# Changing a nanobody against an Armatimonadota nucleotidyltransferase

The target is a nucleotidyltransferase from Armatimonadota: MKPENVPAIEKLAQALNESGVKWVLVGGMALTLHGGSLLTSDCDLAFEKSEDNLQRLKSALESISARPLRASDNGEYELDFSTLLAPFMHLKSEVGPVDLINRLPGVDSFEGLYSRSVEIDVDGIEIRIASIDDLIRLKSGTDRPKDALHLEMLKALINLE

The starting nanobody, numbered sequentially rather than by an antibody scheme: QVQLQESGGGLVQAGGSLRLSCAASGTLFSITVMGWYRQAPGKERELVAGILINGITAYADSVKSRFTISRDNAKNTVYLQMNSLKPEDTAVYYCAAENLFSDRVRYWGQGTQVTVSS

The predicted pose of the binder on its target:
């Protein structure tokens, strides 16, 4: 069990932890780390929105040369708070894609997500991952028809595991 | 970056069949759901079928039992077999690549027209 996406999350987690960022891994990688069979290289981050944490997140992301997917590869790029707080922010970086997840539909708050999350050790690196229940809540928090089909597939995947 | 290219659309009589193909190029490893959306004139784009890399599928009620989504991971290709076609199935069909947990489709194809005549 050593998919290509596990090394990317380790490098990302190391950068975030070294900067003292308060964060929770969500999405498909979180499910994979719970022991799921879903393959993804996306690292989906939820994070605390305090100004101090945003500064730490900015520093961590800059240390891996993160920038918006559509930004130029040339020269330095400085992340600003409006970029970090966008509802959907897809970043490219030295360690692969990083998605910032600022909307938590179906989940009460970042504090709730954090308190229910579990901390795991991956090769000596601590990674906090959302609970399986919160991963389901995040998908069931909207009434969009596509989300209903996606939730059906997610529940089927979880039942096989 | 990923490019999606649909093919197989066309004009068909009601009750007939078509098979759509979506060839993907580029890096798809991070995309966990491939899907087919359709958009009829004046309507919103709707997901009609989705498939995970491990073969788990889901279908909108309007196409269930008539449409079958499948994938060939070696060819990076997704198929939509459409049987018992109805005039209501007339739409532009779009291949989509998306993350199961994302609020947005990551990549869209250019679309292929399916027209079902009465």
């Amino acid at each position: 069990m050593k998919p290509e996406n596990v090394p990317a999350i380790e490098k990302l987690a190391q950068a975030l932890n070294e900067s003292g960022v308060k964060w929770v891994l969500v999405g498909g990688m979180a499910l994979t780390l719970h022991g799921g069979s879903l393959l993804t290289s996306d690292c989906d981050l939820a994070f605390e929105k305090s100004e101090d944490n945003l500064q730490r997140l900015k520093s961590a992301l800059e240390s891996i040369s993160a920038r918006p997917l559509r930004a130029s590869d040339n020269g330095e790029y400085e992340l600003d708070f409006s970029t970090l707080l966008a509802p959907f922010m897809h970043l490219k970086s030295e360690v692969g894609p990083v998605d910032l997840i600022n909307r938590l539909p179906g989940v009460d708050s970042f504090e709730g997500l954090y308190s229910r999350s579990v901390e795991i050790d991956v090769d000596g690196i601590e990674i906090r991952i959302a609970s399986i229940d919160d991963l389901i809540r995040l998908k069931s928090g909207t009434d969009r028809p596509k989300d209903a089909l996606h939730l059906e597939m997610l529940k089927a995947l979880i039942n096989l595991e | 970056q990923v490019q999606l290219q649909e093919s197989g659309g066309g004009l068909v009589q009601a009750g007939g069949s078509l098979r759509l193909s979506c060839a993907a190029s580029g890096t798809l490893f991070s995309i966990t759901v491939m899907g087919w959306y359709r958009q009829a004139p004046g309507k919103e784009r709707e997901l009609v079928a989705g498939i995970l890399i491990n073969g788990i599928t889901a279908y909108a009620d309007s196409v269930k039992s008539r449409f079958t989504i499948s994938r060939d991971n070696a060819k990076n290709t997704v198929y939509l077999q459409m049987n018992s076609l109805k005039p209501e199935d007339t739409a532009v069909y779009y291949c989509a690549a998306e993350n199961l947990f994302s609020d947005r489709v990551r990549y869209w194809g250019q679309g292929t027209q399916v027209t079902v005549s009465s």

All structures and binding changes here are predicted, not measured.

## Step 1

Does p.Tyr59Ala + p.Leu100Val + p.Val105Thr + p.Arg106Lys hold the target more firmly than the starting design? No, far less firmly by prediction, so the start remains the running best.

No reliable binding mode emerges. In CDR3, Leu100 had rested against target His150 and Leu154, and Arg106 had formed salt bridges with target Asp42 and Asp99. Shorter side chains may miss these partners. Tyr59 and Val105 only grazed the target.

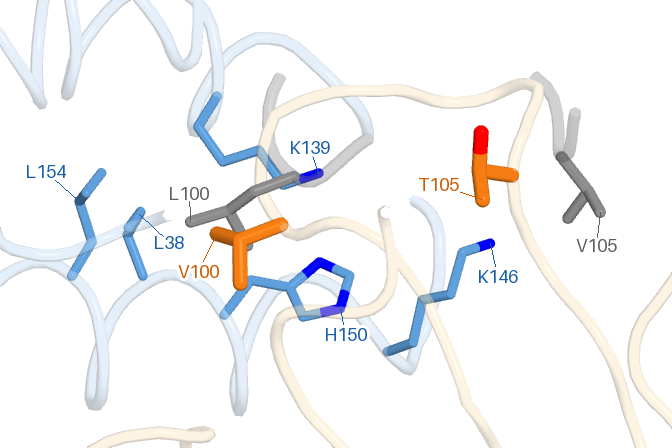
Binder p.Leu100Val + p.Val105Thr near target Lys146, His150 and Leu154, with old side chains gray, new ones orange and target residues blue. The close-ups each come from a single predicted structure, whose polar contacts are dashed; a bond that most other predictions lack is treated as absent in the text.

## Step 2

Is p.Ser102Phe + p.Arg104Ile predicted to enhance affinity, reduce it or be neutral? It is predicted to enhance it, and becomes the running best.

Both CDR3 positions had little contact. The nanobody now shifts, setting Phe102 against target Val26, Gly27, Asp44 and Ile101, and Ile104 against target Phe88. Burying these largely nonpolar surfaces probably helps, though the changes share the credit.

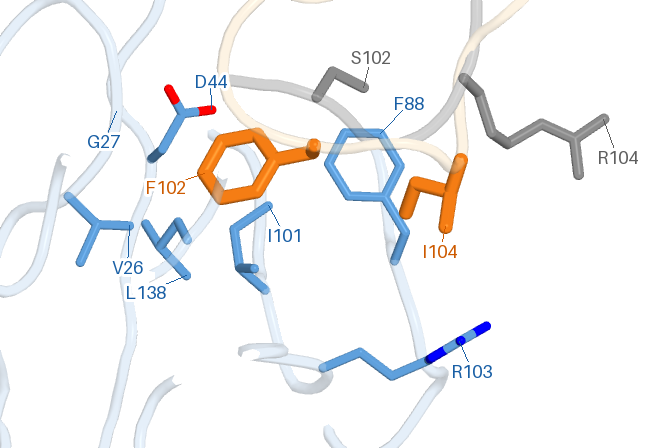
Binder p.Ser102Phe + p.Arg104Ile with target Val26, Gly27, Asp44, Phe88 and Ile101.

## Step 3

After p.Phe29Gly + p.Asn54Leu + p.Phe101Tyr + p.Asp103Glu, does predicted binding go down? Yes, steeply, and the variant is dropped.

Its placement is uncertain. Glycine removes a ring that met target His90 and Pro97, and leucine cannot keep Asn54's hydrogen bond to target Ser37. Tyr101 brings a hydroxyl toward greasy target Leu31 and Leu154, while the longer Glu103 may disturb salt bridges to target Arg144 and Lys146.

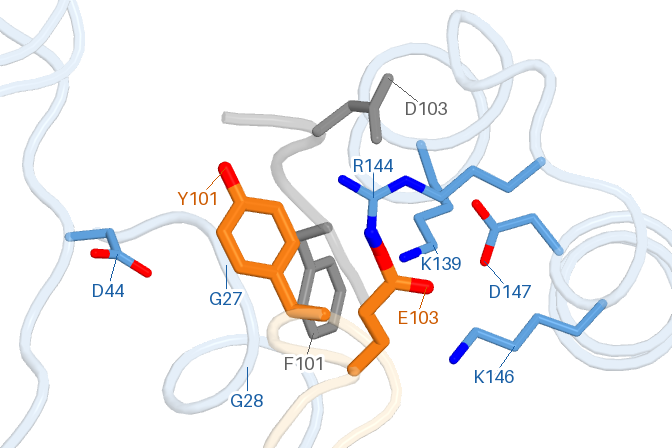
Binder p.Phe101Tyr + p.Asp103Glu with target Gly27, Gly28, Arg144 and Lys146.

## Step 4

Would p.Leu100Met + p.Phe102Trp give a firmer predicted grip? No, a much looser one, so the step 2 design stays.

Met100 adds contact with target Met153, and Trp102 reaches target Phe88 and hydrogen-bonds to target Asp44. Elsewhere, binder Ser30 loses its hydrogen bonds and binder Asp103 nears the like-charged target Asp147. Those costs may contribute, but the contacts do not fully explain the drop.

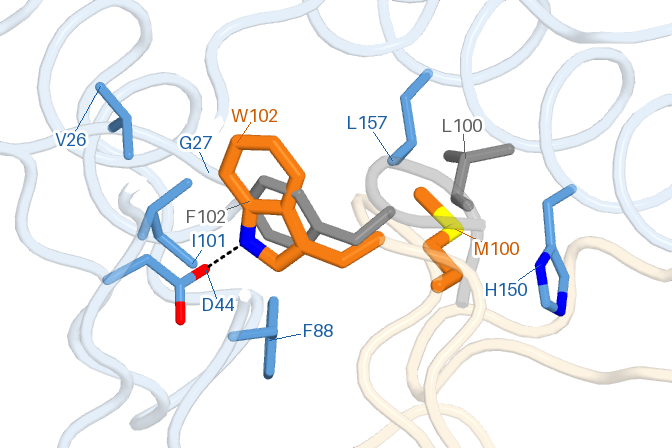
Binder p.Leu100Met + p.Phe102Trp with target Asp44, Phe88, Ile101 and His150.

## Step 5

How should p.Ser30Gly + p.Val33Ile + p.Asn54His + p.Tyr59Trp be classified? As strongly affinity-reducing in the prediction, so it is set aside.

No dependable complex is found. Ser30 in CDR1 had hydrogen-bonded to target Asp42 and Asp99, and glycine lacks its hydroxyl. The other changes enlarge residues beside target Met153, Ser37 and Leu149, so crowding is also possible.

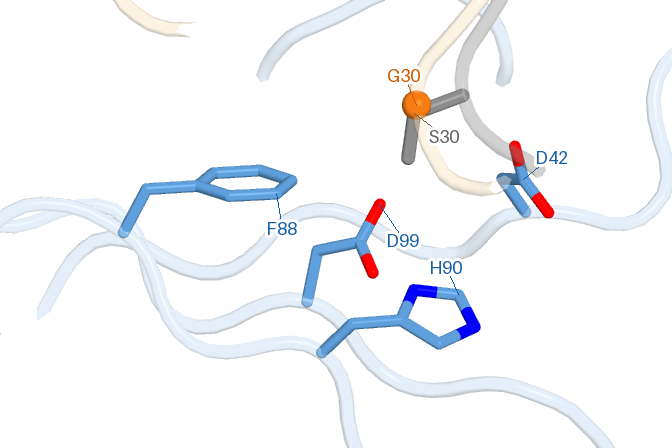
Binder p.Ser30Gly near target Asp42, His90 and Asp99.

## Step 6

Is binding expected to fall with p.Gly50Ser + p.Thr57Pro? Yes, sharply, and neither change is kept.

Both CDR2 residues only brushed target Met153, so lost contacts hardly explain why the variant has no trustworthy placement. Replacing glycine or introducing proline may distort the backbone.

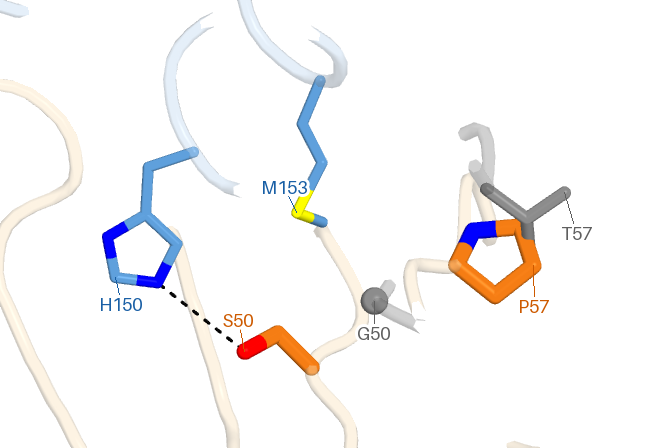
Binder p.Gly50Ser + p.Thr57Pro near target His150 and Met153.

## Step 7

Does p.Phe29Ser + p.Val33Asn + p.Thr57Tyr + p.Leu100Trp bind more firmly than the running best? No, far less firmly in the model, and it is discarded.

Trp100 gains contacts, including target Leu38 and Leu157, but the nanobody shifts. Ser29 trades ring packing for a backbone hydrogen bond to target Ser41, polar Asn33 loses target Met153, and Tyr57 adds little. The losses may outweigh the bigger ring's reach.

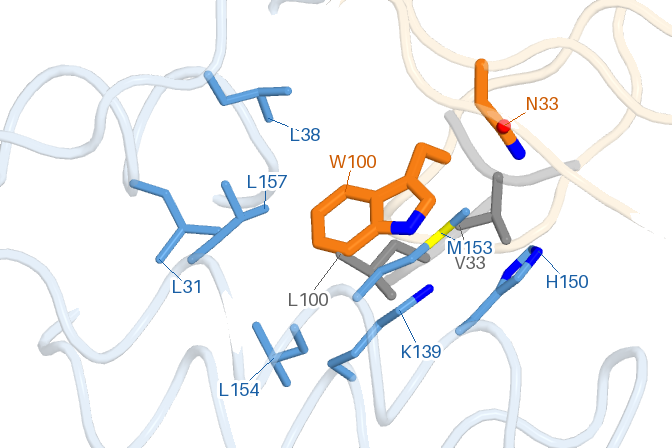
Binder p.Leu100Trp + p.Val33Asn with target Leu38, Met153, Leu154 and Leu157.

## Step 8

Is p.Ile56Tyr + p.Thr57Lys enhancing, reducing or neutral for affinity? The prediction is strongly reducing, so the running best stands.

Ile56 in CDR2 had covered target Met153, Ala156, Leu157 and Leu160. Tyrosine hydrogen-bonds to target Glu152 but leaves both leucines, and Lys57 finds no lasting partner. This helical surface seems better suited to an aliphatic side chain.

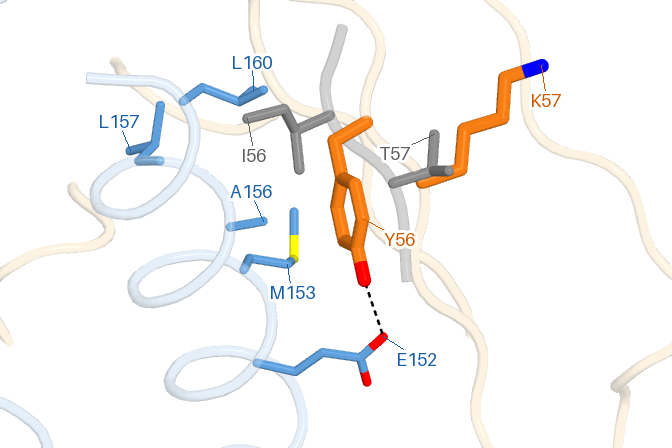
Binder p.Ile56Tyr + p.Thr57Lys with target Glu152, Met153, Leu157 and Leu160.

## Step 9

Does computed binding drop after p.Asp103Ser + p.Val105Pro? Yes, by a lot, and the pair is left behind.

The nanobody moves. Ser103 hydrogen-bonds to target His150 in place of salt bridges to target Arg144 and Lys146, while Pro105 gives up valine's contact with target Phe88. Both lost charge pairing and a stiffened CDR3 are plausible causes.

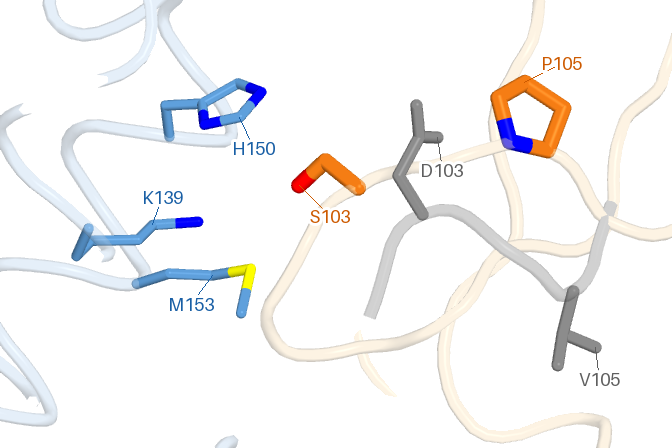
Binder p.Asp103Ser + p.Val105Pro near target Lys139 and His150, with the old binder laid onto the new pose.

## Step 10

Is the target held more firmly with p.Phe29Thr + p.Val33Ile + p.Ile53Phe + p.Arg106Gln? Yes, by prediction, and this becomes the running best.

Ile33 adds target His150 to its Met153 contact, and Phe53 in CDR2 goes from slight contact to resting on target Leu38 and Leu157. Neutral Gln106 removes a positive charge that had come to lie near target Arg144 and Lys146. Thr29 gives up the ring's contacts, while binder Ser30 now bonds to target Leu39's backbone. Fuller packing and less repulsion may both help, but no change is tested alone.

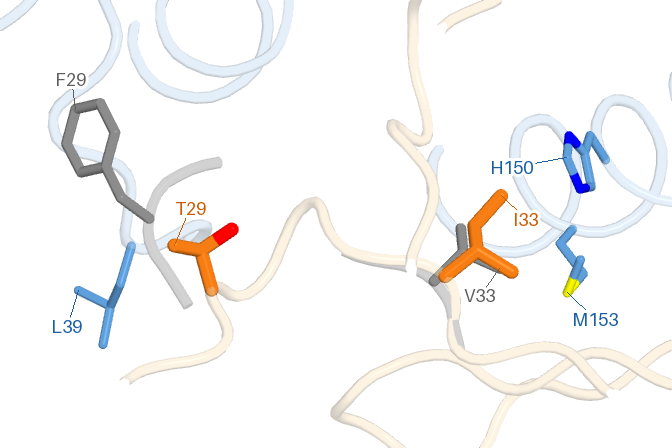
Binder p.Phe29Thr + p.Val33Ile with target Leu39, His150 and Met153, with the old binder laid onto the new pose.

## Step 11

Which class fits p.Ser30Ile + p.Ile56Thr + p.Ala58Gly + p.Phe102Ser? Strongly affinity-reducing, as computed, so the step 10 design stays.

No convincing complex forms. Ile30 lacks serine's hydroxyl for target Leu39. The other changes strip nonpolar bulk from the target's Leu149 to Leu160 helix and its Val26 and Ile101 patch, probably weakening several anchors together.

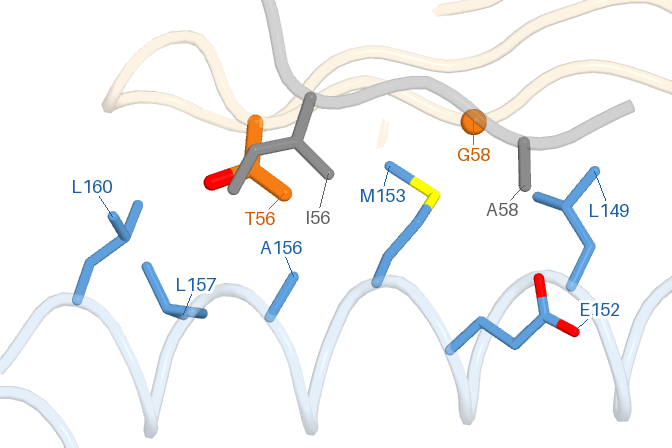
Binder p.Ile56Thr + p.Ala58Gly with target Leu149, Met153, Leu157 and Leu160.

## Step 12

Does p.Leu28Ile + p.Tyr59His lower predicted binding? No, it stays about level, and the running best is retained.

Binder position 28 makes no steady contact with either side chain, and position 59 still only skims target Leu149. These peripheral sites appear to tolerate the swaps.

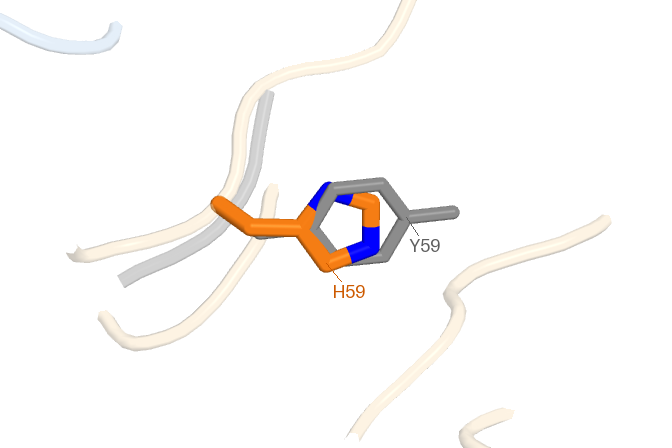
Binder p.Tyr59His, with no target residue close enough to draw.

## Step 13

Would p.Asn54Tyr + p.Thr57Leu + p.Phe101Met + p.Ile104Phe tighten the hold? No, the modelled hold is far weaker, and none is adopted.

Tyr54 gains hydrogen bonds to the target backbone from Ser37 to Leu39, Phe104 adds target Ile101 and Arg103, and Leu57 has no steady contact. Met101 gains target Leu135 but loses Gly28, Leu31 and Leu38 there. Flexible methionine may fill that pocket less well than a ring.

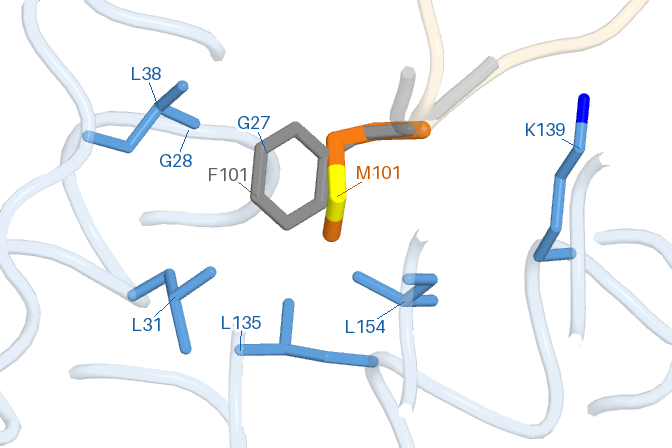
Binder p.Phe101Met with target Gly28, Leu31, Leu38, Leu135 and Leu154.

## Step 14

Does p.Gly50Pro + p.Leu52Val + p.Leu100Asn + p.Phe101Tyr count as enhancing, reducing or neutral? It greatly reduces predicted affinity and is not kept.

The binding mode is unresolved. Val52 shortens a side chain that lay on target Met153 and Leu157, Asn100 and Tyr101 bring polar groups toward target Leu154, and Pro50 may strain CDR2. Any could contribute.

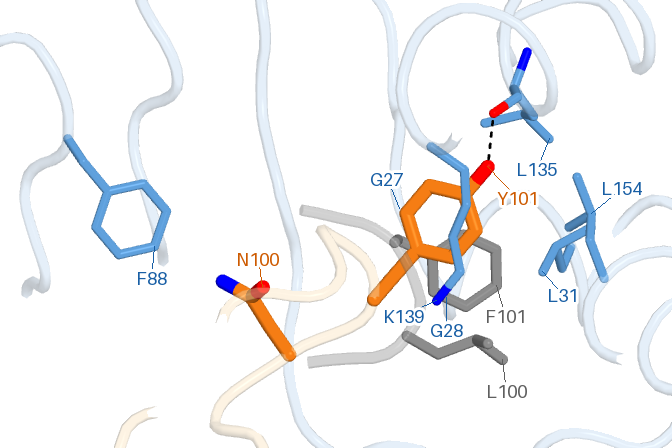
Binder p.Leu100Asn + p.Phe101Tyr with target Gly27, Leu31, Lys139 and Leu154.

## Step 15

After p.Ser30Arg + p.Thr32Asp, does binding go down? Yes, it is predicted to, so the running best is unchanged.

Arg30 gains a salt bridge to target Asp99 and a hydrogen bond to target His90, but abandons target Leu39. Position 32, previously without steady contact, now presses a carboxylate against nonpolar target Leu38, probably a poor match.

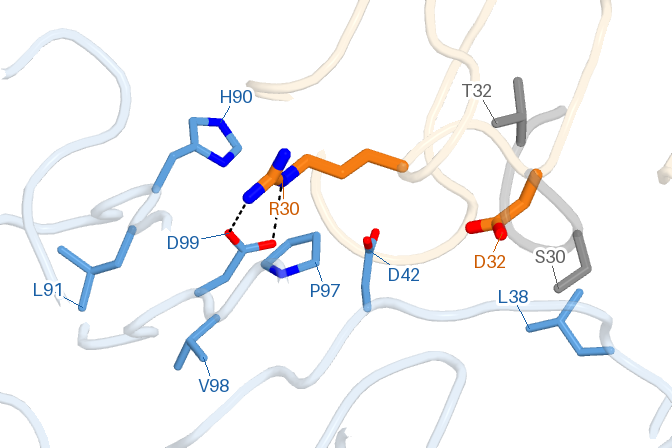
Binder p.Ser30Arg + p.Thr32Asp with target Leu38, His90 and Asp99, with the old binder laid onto the new pose.

## Step 16

Does p.Thr32Asp + p.Tyr59His leave the target more firmly bound? No, much less firmly by prediction, and it is dropped.

Asp32 again meets target Leu38, while binder Phe53 loses that leucine and binder Ser30 loses a hydrogen bond to target Leu39. His59 remains peripheral and was tolerated in step 12, so the aspartate is the likelier cause.

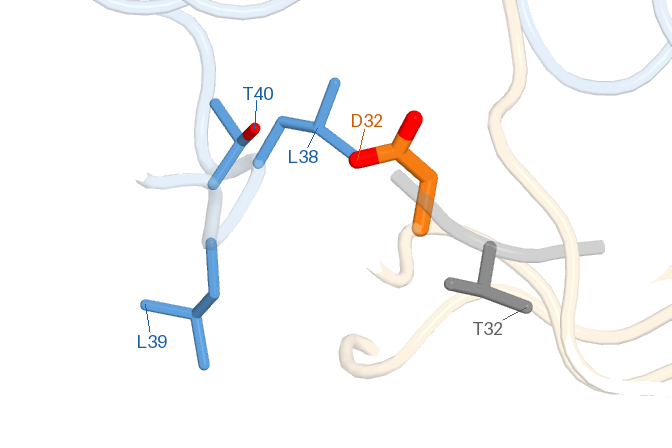
Binder p.Thr32Asp with target Leu38, Leu39 and Thr40.

## The best design overall

The step 10 design carries p.Phe29Thr + p.Val33Ile + p.Ile53Phe + p.Ser102Phe + p.Arg104Ile + p.Arg106Gln. It is predicted to bind far better than the start, with a confidently modelled interface.

Its sequence: QVQLQESGGGLVQAGGSLRLSCAASGTLTSITIMGWYRQAPGKERELVAGILFNGITAYADSVKSRFTISRDNAKNTVYLQMNSLKPEDTAVYYCAAENLFFDIVQYWGQGTQVTVSS

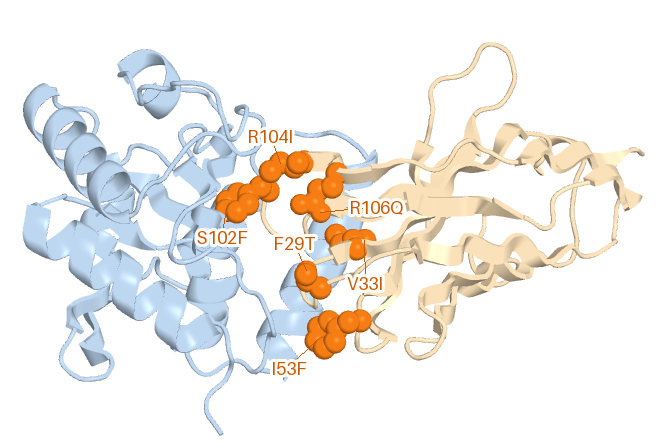
The whole final complex, target pale blue and binder pale orange, with side chains that differ from the start as orange spheres.

## What this target wants

The predictions favor a nonpolar CDR3: Leu100 and Phe101 by target Leu154, Phe102 by target Val26 and Ile101, and Ile104 on target Phe88. They also favor binder Ile33, Leu52, Phe53, Ile56 and Ala58 along the target helix around Met153 and Leu157.

The preferred polar contacts pair binder Glu98 with target Lys146, binder Asp103 with target Arg144 and Lys146, and binder Ser30 with target Leu39's backbone. Neutral Gln106 avoids repulsion from the same basic patch.

The predictions disfavor aspartate at binder position 32, replacing Gly50, Leu100, Phe101 or Ile56, and introducing prolines at 50, 57 or 105. These lessons come from combined changes, so each is provisional. Extra contacts alone do not ensure better predicted binding.